Fitting a helical minibinder to an Lrp/AsnC family regulator

The site on this target, an Lrp/AsnC family transcriptional regulator from a Candidatus Jordarchaeia archaeon, mixes nonpolar and aromatic side chains with charges of both signs. A binder has to cover the greasy surface while leaving the charged groups a partner or access to water. All structures and outcomes here are computed, so every statement about binding is a prediction and none is a measurement.

Target sequence: MANSLDDVDFKILDILVRDSRASFRQIALELGLGVTTVIRRVEAMEKRGVISGYSAKLNHEKLASEVGTSFFPICFFIRVRPGYEVKKVIEDISKTVYFEFICYMYHVAGDFEIAAMAKCLTRKGATSLIESISRIEGVERITPHAVLETYKEDLGPKPSIIKESLKCLGE

Starting binder, 71 residues: GEEEVRRTARELMELAREEARKVKDPEIRREIMELAEEAVEAVRREGEDDPEVFPYAKARVKYRIRRILRR

Predicted complex (target, then binder):
């Protein structure tokens, strides 16, 4: 690879993951770098696809309370009947009217073929989502688990812990 | 019920046709129409037994069309 990410790149990424509104000047000040250096590094990471976009972080519980509701989170596992393609079942799930409330969906190995989580607006909506999926051809069983409490929700580890861990593992 | 299934299916297809008429790109028009057709299928499959499907189908079609048009 022509240009690997270095320690400075990981520090820039940590700031942007924490606050996507951080300006190049703010990042430069925090890291003791020139603004031009930060601009070049960020643009390179965007071009390489390491930075795929920017977004606000939402506190979904607060958002729901501001509009007078709450989320009903539910994890569920799907066993796919022998002889049916898991990819086809996933495609059919994506066509349900509830799909926009599914937050994560994985093809997994083990006792089930699909593991997913949804944040529904009501218990009735969660029930309807599960029943809709249960009607899909190839779904042998669907096992819902209501989420009692959420302690951590990240799509991936923070950039700096990745770099530090790889350093330690290489030692 | 069956009556609300037919009404909702009609509403979804009319919404999609209205939005598709505003769009010049035929690929985007097709995407809008396919979206509505998928939602209508869900309404017909589920709507006699589960009235919850009606508001979710309407919300999904409106939301997804807006997303398509923003691209």
């Amino acid at each position: 690879m022509a240009n690997s990410l270095d320690d400075v790149d990981f520090k820039i990424l940590d700031i942007l993951v924490r606050d996507s509104r951080a300006s190049f000047r703010q990042i430069a000040l925090e890291l003791g770098l020139g603004v031009t250096t930060v601009i070049r590094r960020v643009e390179a990471m965007e071009k390489r696809g390491v930075i795929s976009g920017y977004s606000a972080k939402l506190n979904h519980e607060k958002l729901a309370s501001e509009v007078g509701t709450s989320f009903f989170p539910i994890c569920f596992f799907i066993r796919v009947r022998p002889g049916y393609e898991v990819k086809k079942v996933i495609e059919d799930i994506s066509k349900t009217v509830y799909f926009e409330f599914i937050c994560y969906m994985y093809h997994v190995a083990g006792d089930f073929e699909i593991a997913a989580m949804a944040k529904c607006l009501t218990r009735k909506g969660a029930t309807s989502l599960i029943e809709s999926i249960s009607r899909i051809e190839g779904v042998e069983r669907i096992t819902p688990h209501a989420v009692l409490e959420t302690y951590k929700e990240d799509l991936g580890p923070k950039p700096s812990i990745i770099k530090e861990s790889l350093k330690c593992l290489g030692e | 019920g069956e009556e609300e299934v037919r009404r909702t299916a009609r509403e979804l297809m009319e919404l999609a046709r209205e939005e598709a008429r505003k769009v010049k790109d035929p690929e985007i028009r097709r995407e809008i129409m396919e979206l509505a057709e998928e939602a209508v299928e869900a309404v017909r499959r589920e709507g006699e037994d589960d009235p919850e499907v009606f508001p979710y189908a309407k919300a999904r079609v409106k939301y997804r069309i807006r997303r398509i048009l923003r691209r």

Residues numbered 94 and above belong to the target, and lower numbers to the binder. On binder helix 2, E38 rests against K95, while E46 hydrogen-bonds to S132 and forms a salt bridge with R135. In the following loop, D50 hydrogen-bonds to S128 near the like-charged E131. On helix 3, E52 meets K124 and S128, and Y56 covers V97, Y98 and F101. R60 hydrogen-bonds to the backbone of S94 and T96, touches V97, and joins R64 in pairing with E100, against which Y63 also lies.

Each variant is built on, and compared with, the best design so far, called the template.

1. What does E38D+E46I+A57L do to the starting design? Result: predicted affinity is much lower, with no reliable bound structure. Isoleucine cannot reproduce the polar bonds of E46 to S132 and R135, and leucine adds bulk where A57 only grazes V97. Either could be responsible.

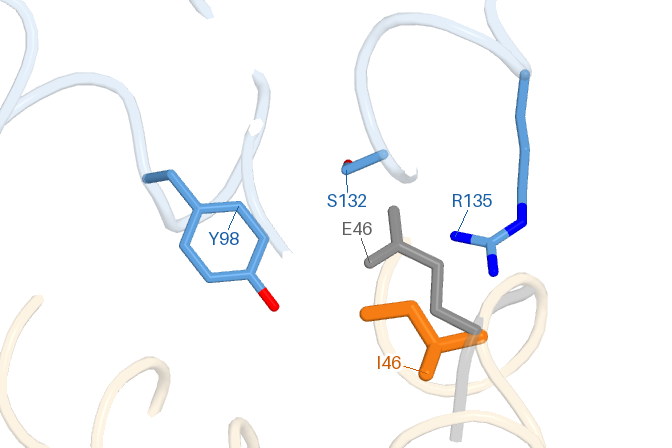
E46I beside target Y98, S132 and R135, with the old side chain gray, the new one orange and target residues blue. In every panel, a dashed line is a polar contact in that particular model; the text goes by what most predictions agree on, which may be fewer bonds.

2. How does E38Y+E46D+R60M compare? Result: predicted affinity falls far, and the binder cannot be placed with confidence. Methionine keeps much of the length of R60 but cannot bond to the target backbone or E100 as arginine does. The ring introduced near K95 and the shorter acid at 46 prevent assigning a single cause.

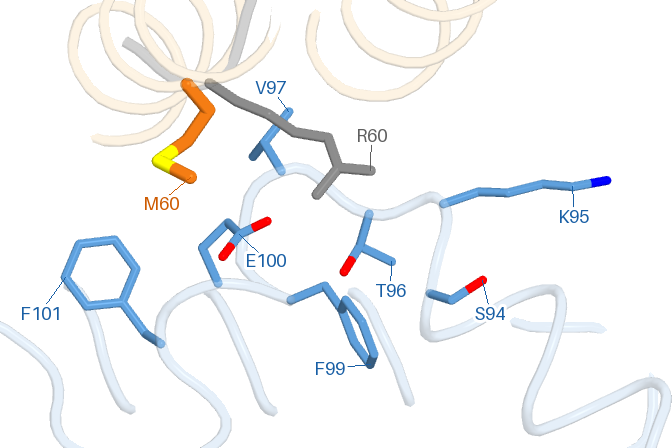
R60M with the target segment S94 to F101.

3. What follows from A42I alone, on helix 2? Result: predicted affinity is lower, and the binding geometry becomes uncertain. A42 makes only glancing contact with V97. A larger nonpolar group might be expected to fill that space, but the outcome suggests there is little room for a branched side chain.

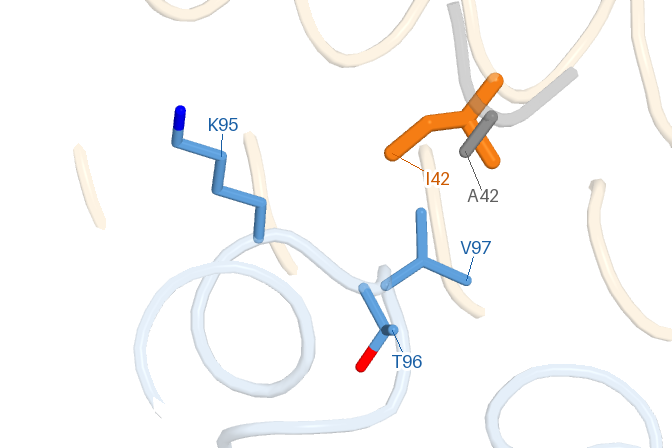
A42I near target K95, T96 and V97.

4. What is the effect of E46P+D50Q+V53I? Result: much lower predicted affinity, without a dependable model of the complex. Proline removes the salt bridge to R135 and may distort helix 2. The variant also neutralizes D50, the partner of S128, and enlarges V53 at the edge of V97 and Y98.

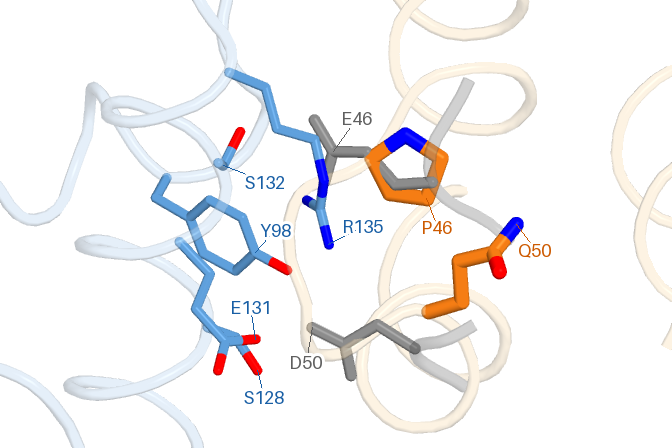
D50Q and E46P with target Y98, S128, E131, S132 and R135.

5. How does A42W+Y63R+R64K fare? Result: predicted affinity is far lower, and no clear docking emerges. Tryptophan plausibly crowds V97, in line with variant 3. Both new residues on helix 3 could in principle pair with E100, but their contribution cannot be separated.

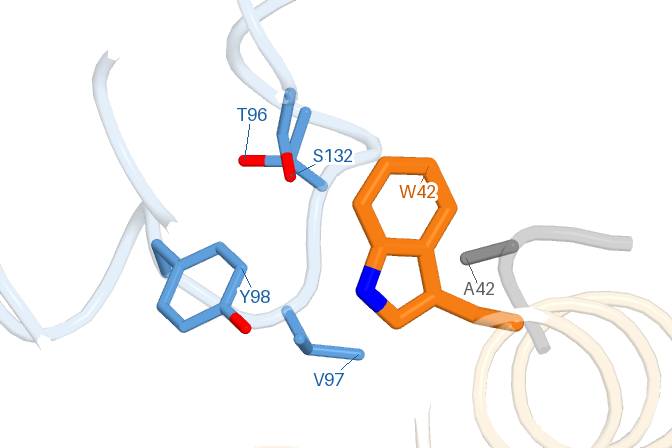
A42W among target T96, V97, Y98 and S132.

6. What happens with E38M+D50L+R60K? Result: a large drop in predicted affinity, leaving the placement unresolved. Two acids, near K95 and S128, become nonpolar. Lysine keeps the charge of R60 but lacks its broad hydrogen-bonding head, so several polar interactions are at risk together.

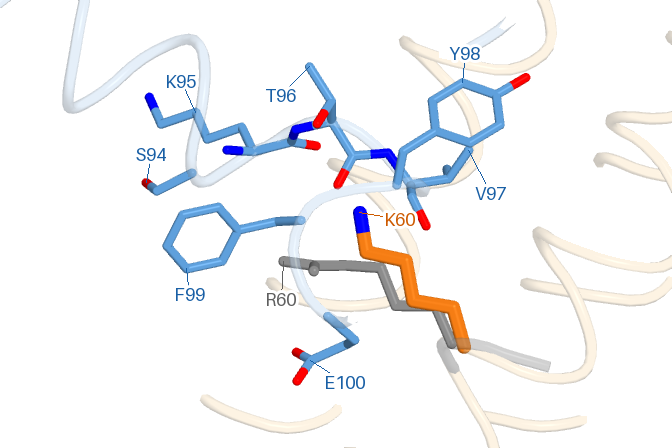
R60K with the target segment S94 to E100.

7. Where does E38D+E46D+R60A lead? Result: predicted affinity is higher, and this becomes the template. D38 still rests on K95, and D46 keeps the bonds to S132 and R135. A60 touches V97 but gives up all the polar contacts of arginine. Elsewhere, R64 gains a hydrogen bond to the T96 backbone, D50 pairs with K124, and R45 lies against R135. Shorter side chains may let the surfaces settle together differently, although none is tested alone. The bonds of R60 are evidently dispensable here, so their loss is an incomplete explanation for variants 2 and 6.

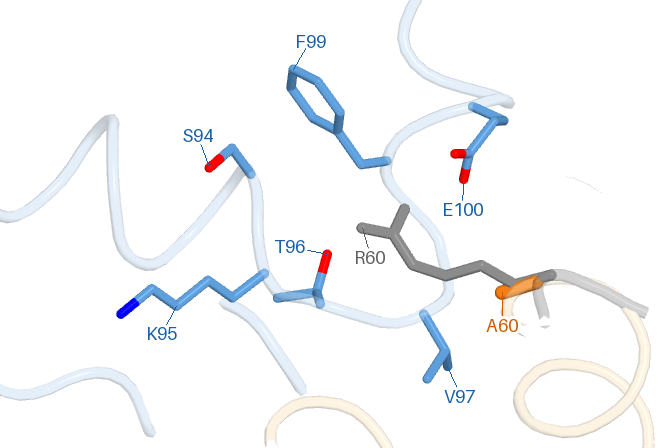
R60A facing target S94, K95, T96, V97, F99 and E100.

8. What does D50Y+V53M+A57L do to this template? Result: predicted affinity is much lower, and the model finds no convincing fit. Tyrosine cannot maintain the salt bridge from D50 to K124. A57 now sits against V97, so leucine there, with methionine at 53, may overfill the interface.

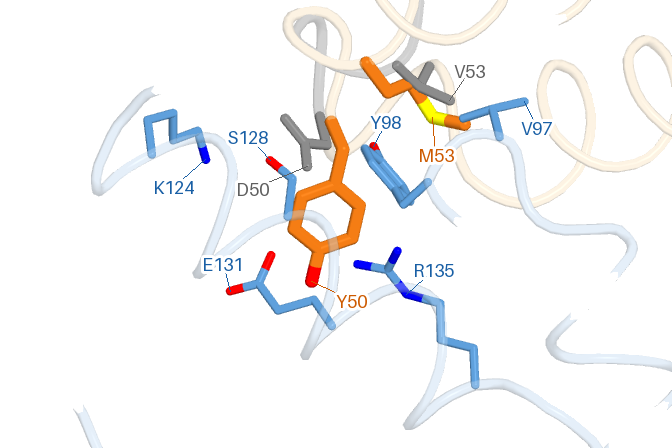
D50Y and V53M with target V97, Y98, K124, S128, E131 and R135.

9. How does R45N+E52G+R67W perform? Result: far lower predicted affinity and no trustworthy bound arrangement. Glycine removes the side chain that meets K124 and S128 and tends to loosen a helix. Asparagine has less reach toward R135, while tryptophan replaces a positive charge near E100.

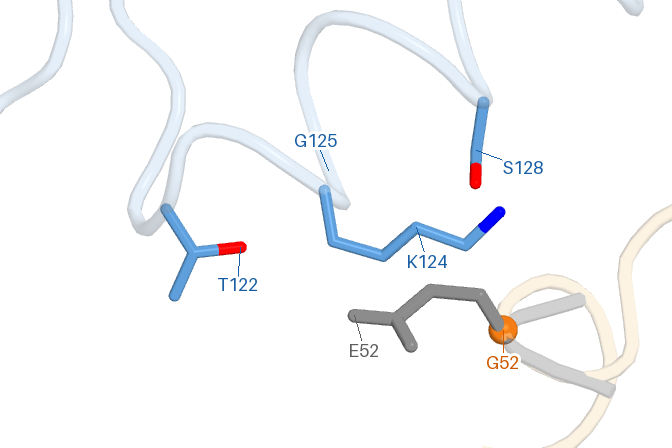
E52G opposite target T122, K124, G125 and S128.

10. What comes of E18R+D38E+D50S? Result: predicted affinity is lower. Position 18, on helix 1, has no lasting target contact either way, and E38 touches K95 as D38 does. S50 hydrogen-bonds to E131, relieving a meeting of like charges, but loses the bonds to K124 and S128. E52 also leaves S128. The exchange at 50 is the likeliest cost, though it is not isolated.

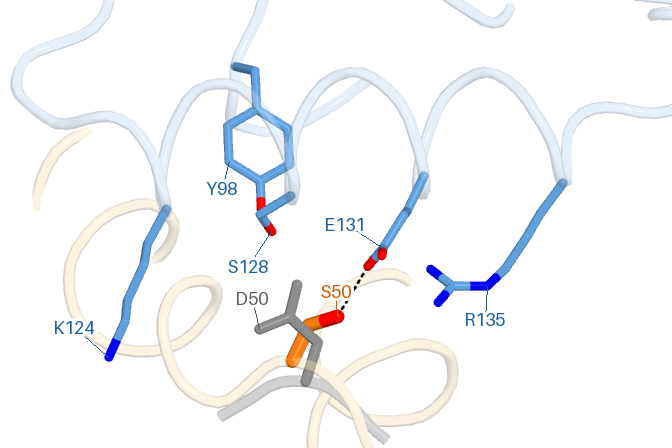
D50S with target Y98, K124, S128, E131 and R135.

11. Does R67H, on helix 3, matter by itself? Result: predicted affinity is much lower, and the complex is no longer well defined. R67 only brushes E100, so the contacts do not explain so large an effect. Longer-range attraction to that acid is one possibility, since histidine, like the tryptophan of variant 9, is mostly neutral.

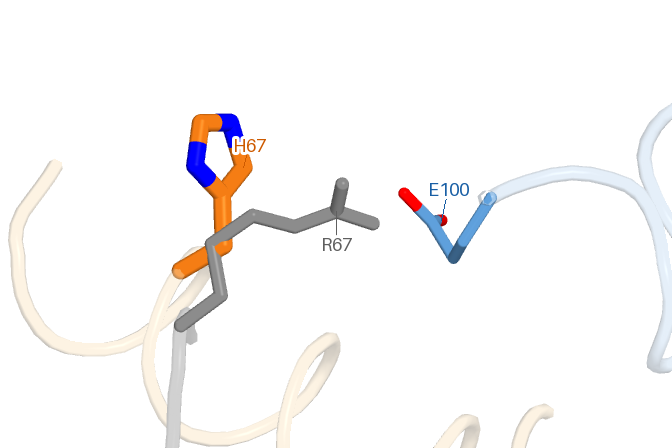
R67H near target E100.

12. What does D38N+D49E+Y56D bring? Result: predicted affinity falls steeply, with no credible docking. In the template, Y56 covers V97, Y98, F101 and G125, and a charged aspartate there would be costly to shield from water. That seems a bigger disturbance than neutralizing D38 or lengthening D49 near R135, but all three change together.

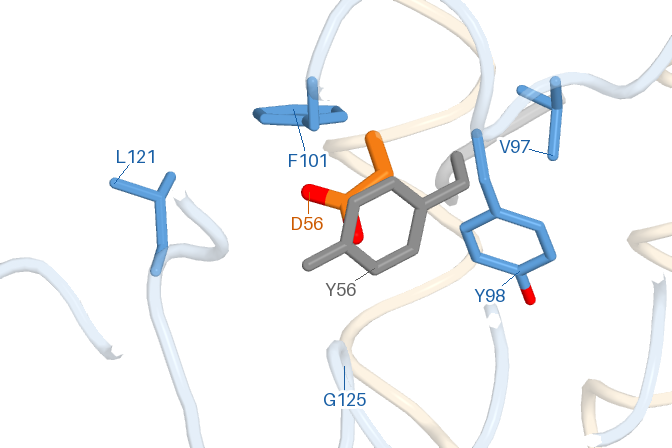
Y56D with target V97, Y98, F101, L121 and G125.

13. How does D50Q+E52K+A57L turn out? Result: much lower predicted affinity, and the binder's position is uncertain. Two negative charges beside K124 give way to a neutral and a positive group, which may create repulsion. A57L, against V97, has now appeared in three poorly scoring variants, though never alone.

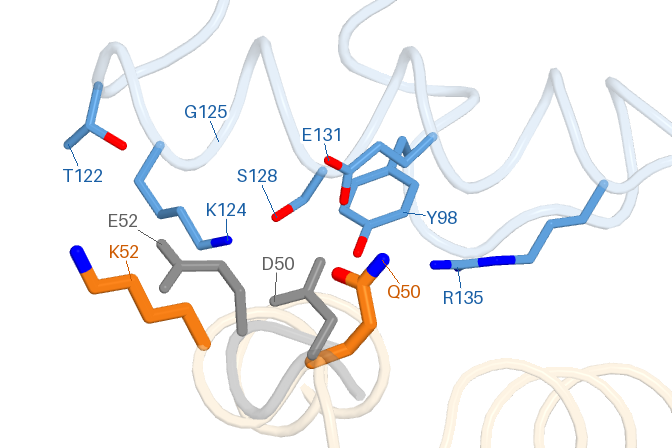
D50Q and E52K with target Y98, T122, K124, G125, S128, E131 and R135.

14. What is the outcome of A60G+Y63F+R64N? Result: predicted affinity is far lower, and no reliable complex is obtained. Asparagine cannot form the salt bridge from R64 to E100 and may not reach the T96 backbone. Glycine also removes the methyl touching V97 and may weaken helix 3, while position 63 loses its hydroxyl.

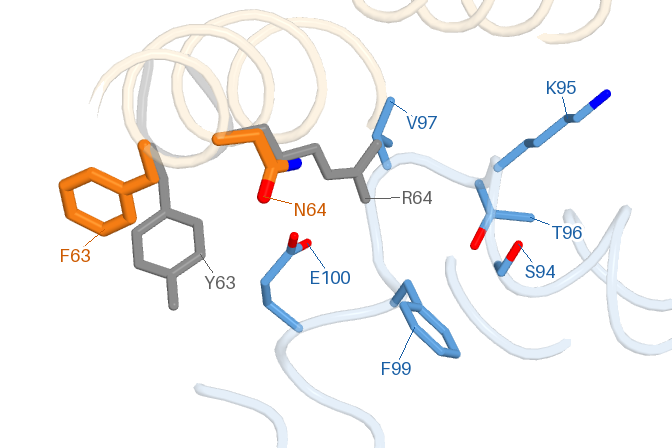
R64N and Y63F with target S94, K95, T96, V97, F99 and E100.

15. What does D38Y do on its own? Result: predicted affinity is lower. Tyrosine still lies against K95, but contacts shift elsewhere. D46 loses its hydrogen bond to S132 and R45 comes close to the like-charged R135, while E52 gains contacts with T122 and G125. The ring may nudge the whole binder, and it also removes a negative charge near a lysine.

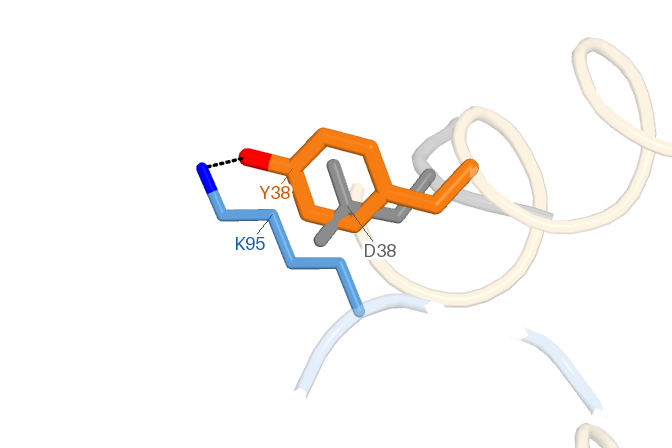
D38Y beside target K95.

16. How does A39L+E48D+D49L, all on helix 2, compare? Result: predicted affinity is higher, making this the template. L39 packs against V97, which alanine hardly reaches. D48 forms a salt bridge with R135, where E48 has no persistent contact. L49, replacing an acid that just skims R135, lies across E131, S132 and R135 and hydrogen-bonds through its backbone to K124. R45 gains a backbone hydrogen bond to R135, and Y56 reaches L121. D50 trades its bonds to K124 and S128 for simple contact with K124, which E52 leaves. The added packing and new charge pair probably outweigh these losses, but the credit belongs to the set.

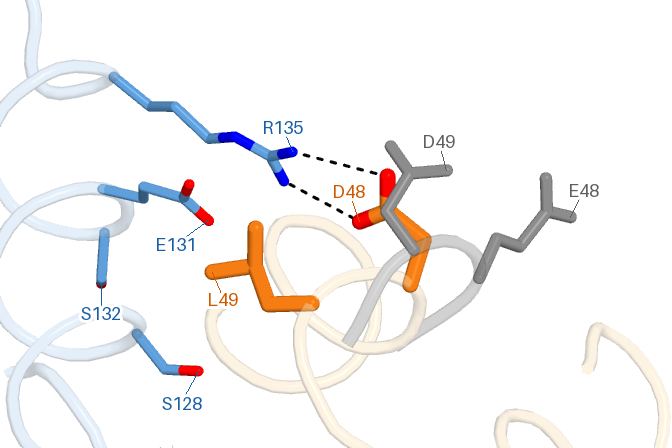
D49L and E48D with target S128, E131, S132 and R135.

17. What does Y56L alone do? Result: higher predicted affinity, and the substitution is kept. In the template, tyrosine touches V97, F101 and L121, whereas leucine touches V97, Y98 and F101. A compact nonpolar side chain appears to fit this patch better. Together with variant 12, this suggests that the position needs hydrophobic character but not a ring.

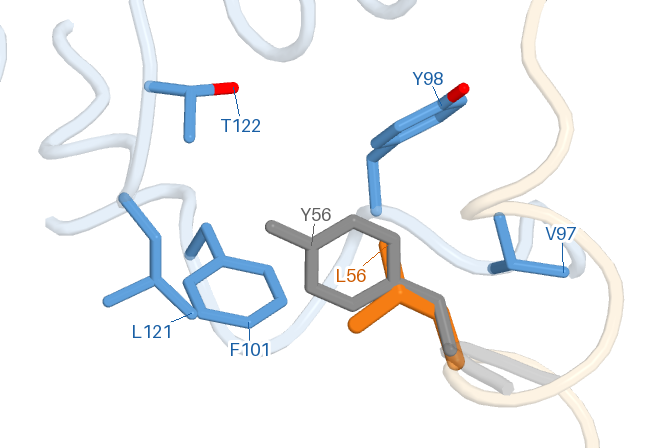
Y56L among target V97, Y98, F101, L121 and T122.

The best design overall is variant 17, which carries E38D+A39L+E46D+E48D+D49L+Y56L+R60A. Its predicted affinity is far higher than that of the start, and its interface is modelled with confidence.

Final sequence: GEEEVRRTARELMELAREEARKVKDPEIRREIMELAEDLVEAVRRDGDLDPEVFPLAKAAVKYRIRRILRR

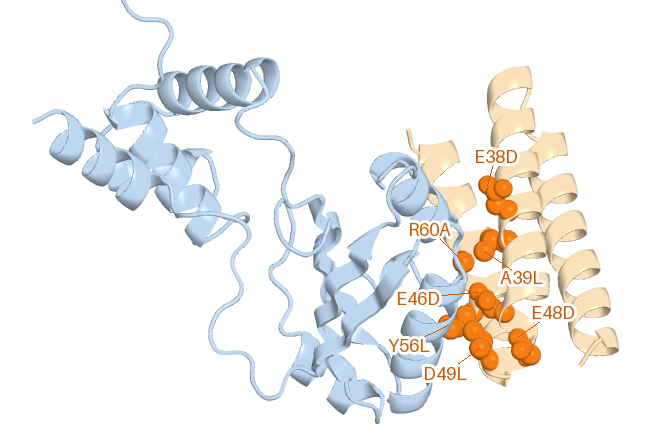
The whole final complex, with the target pale blue, the binder pale orange and side chains that differ from the start as orange spheres.

The predictions favor a nonpolar center flanked by matched charges. Leucines at binder positions 39 and 56 cover target V97, with L56 also meeting Y98 and F101, and L49 lies across E131, S132 and R135. Short acids at 46 and 48 pair with R135, and D38 sits against K95. R64 engages E100 and the T96 backbone, with Y63 alongside. R45 rests on R135 and D50 on K124, and every variant replacing D50 has lower predicted affinity, always in company with other substitutions.

On single-substitution evidence, the predictions favor leucine over tyrosine at 56 and argue against tyrosine at 38, isoleucine at 42 and histidine at 67. More tentatively, they favor keeping alanine at 57 and 60, and avoiding an acid at 56, a positive charge at 52, and glycine or proline in the contacting helices.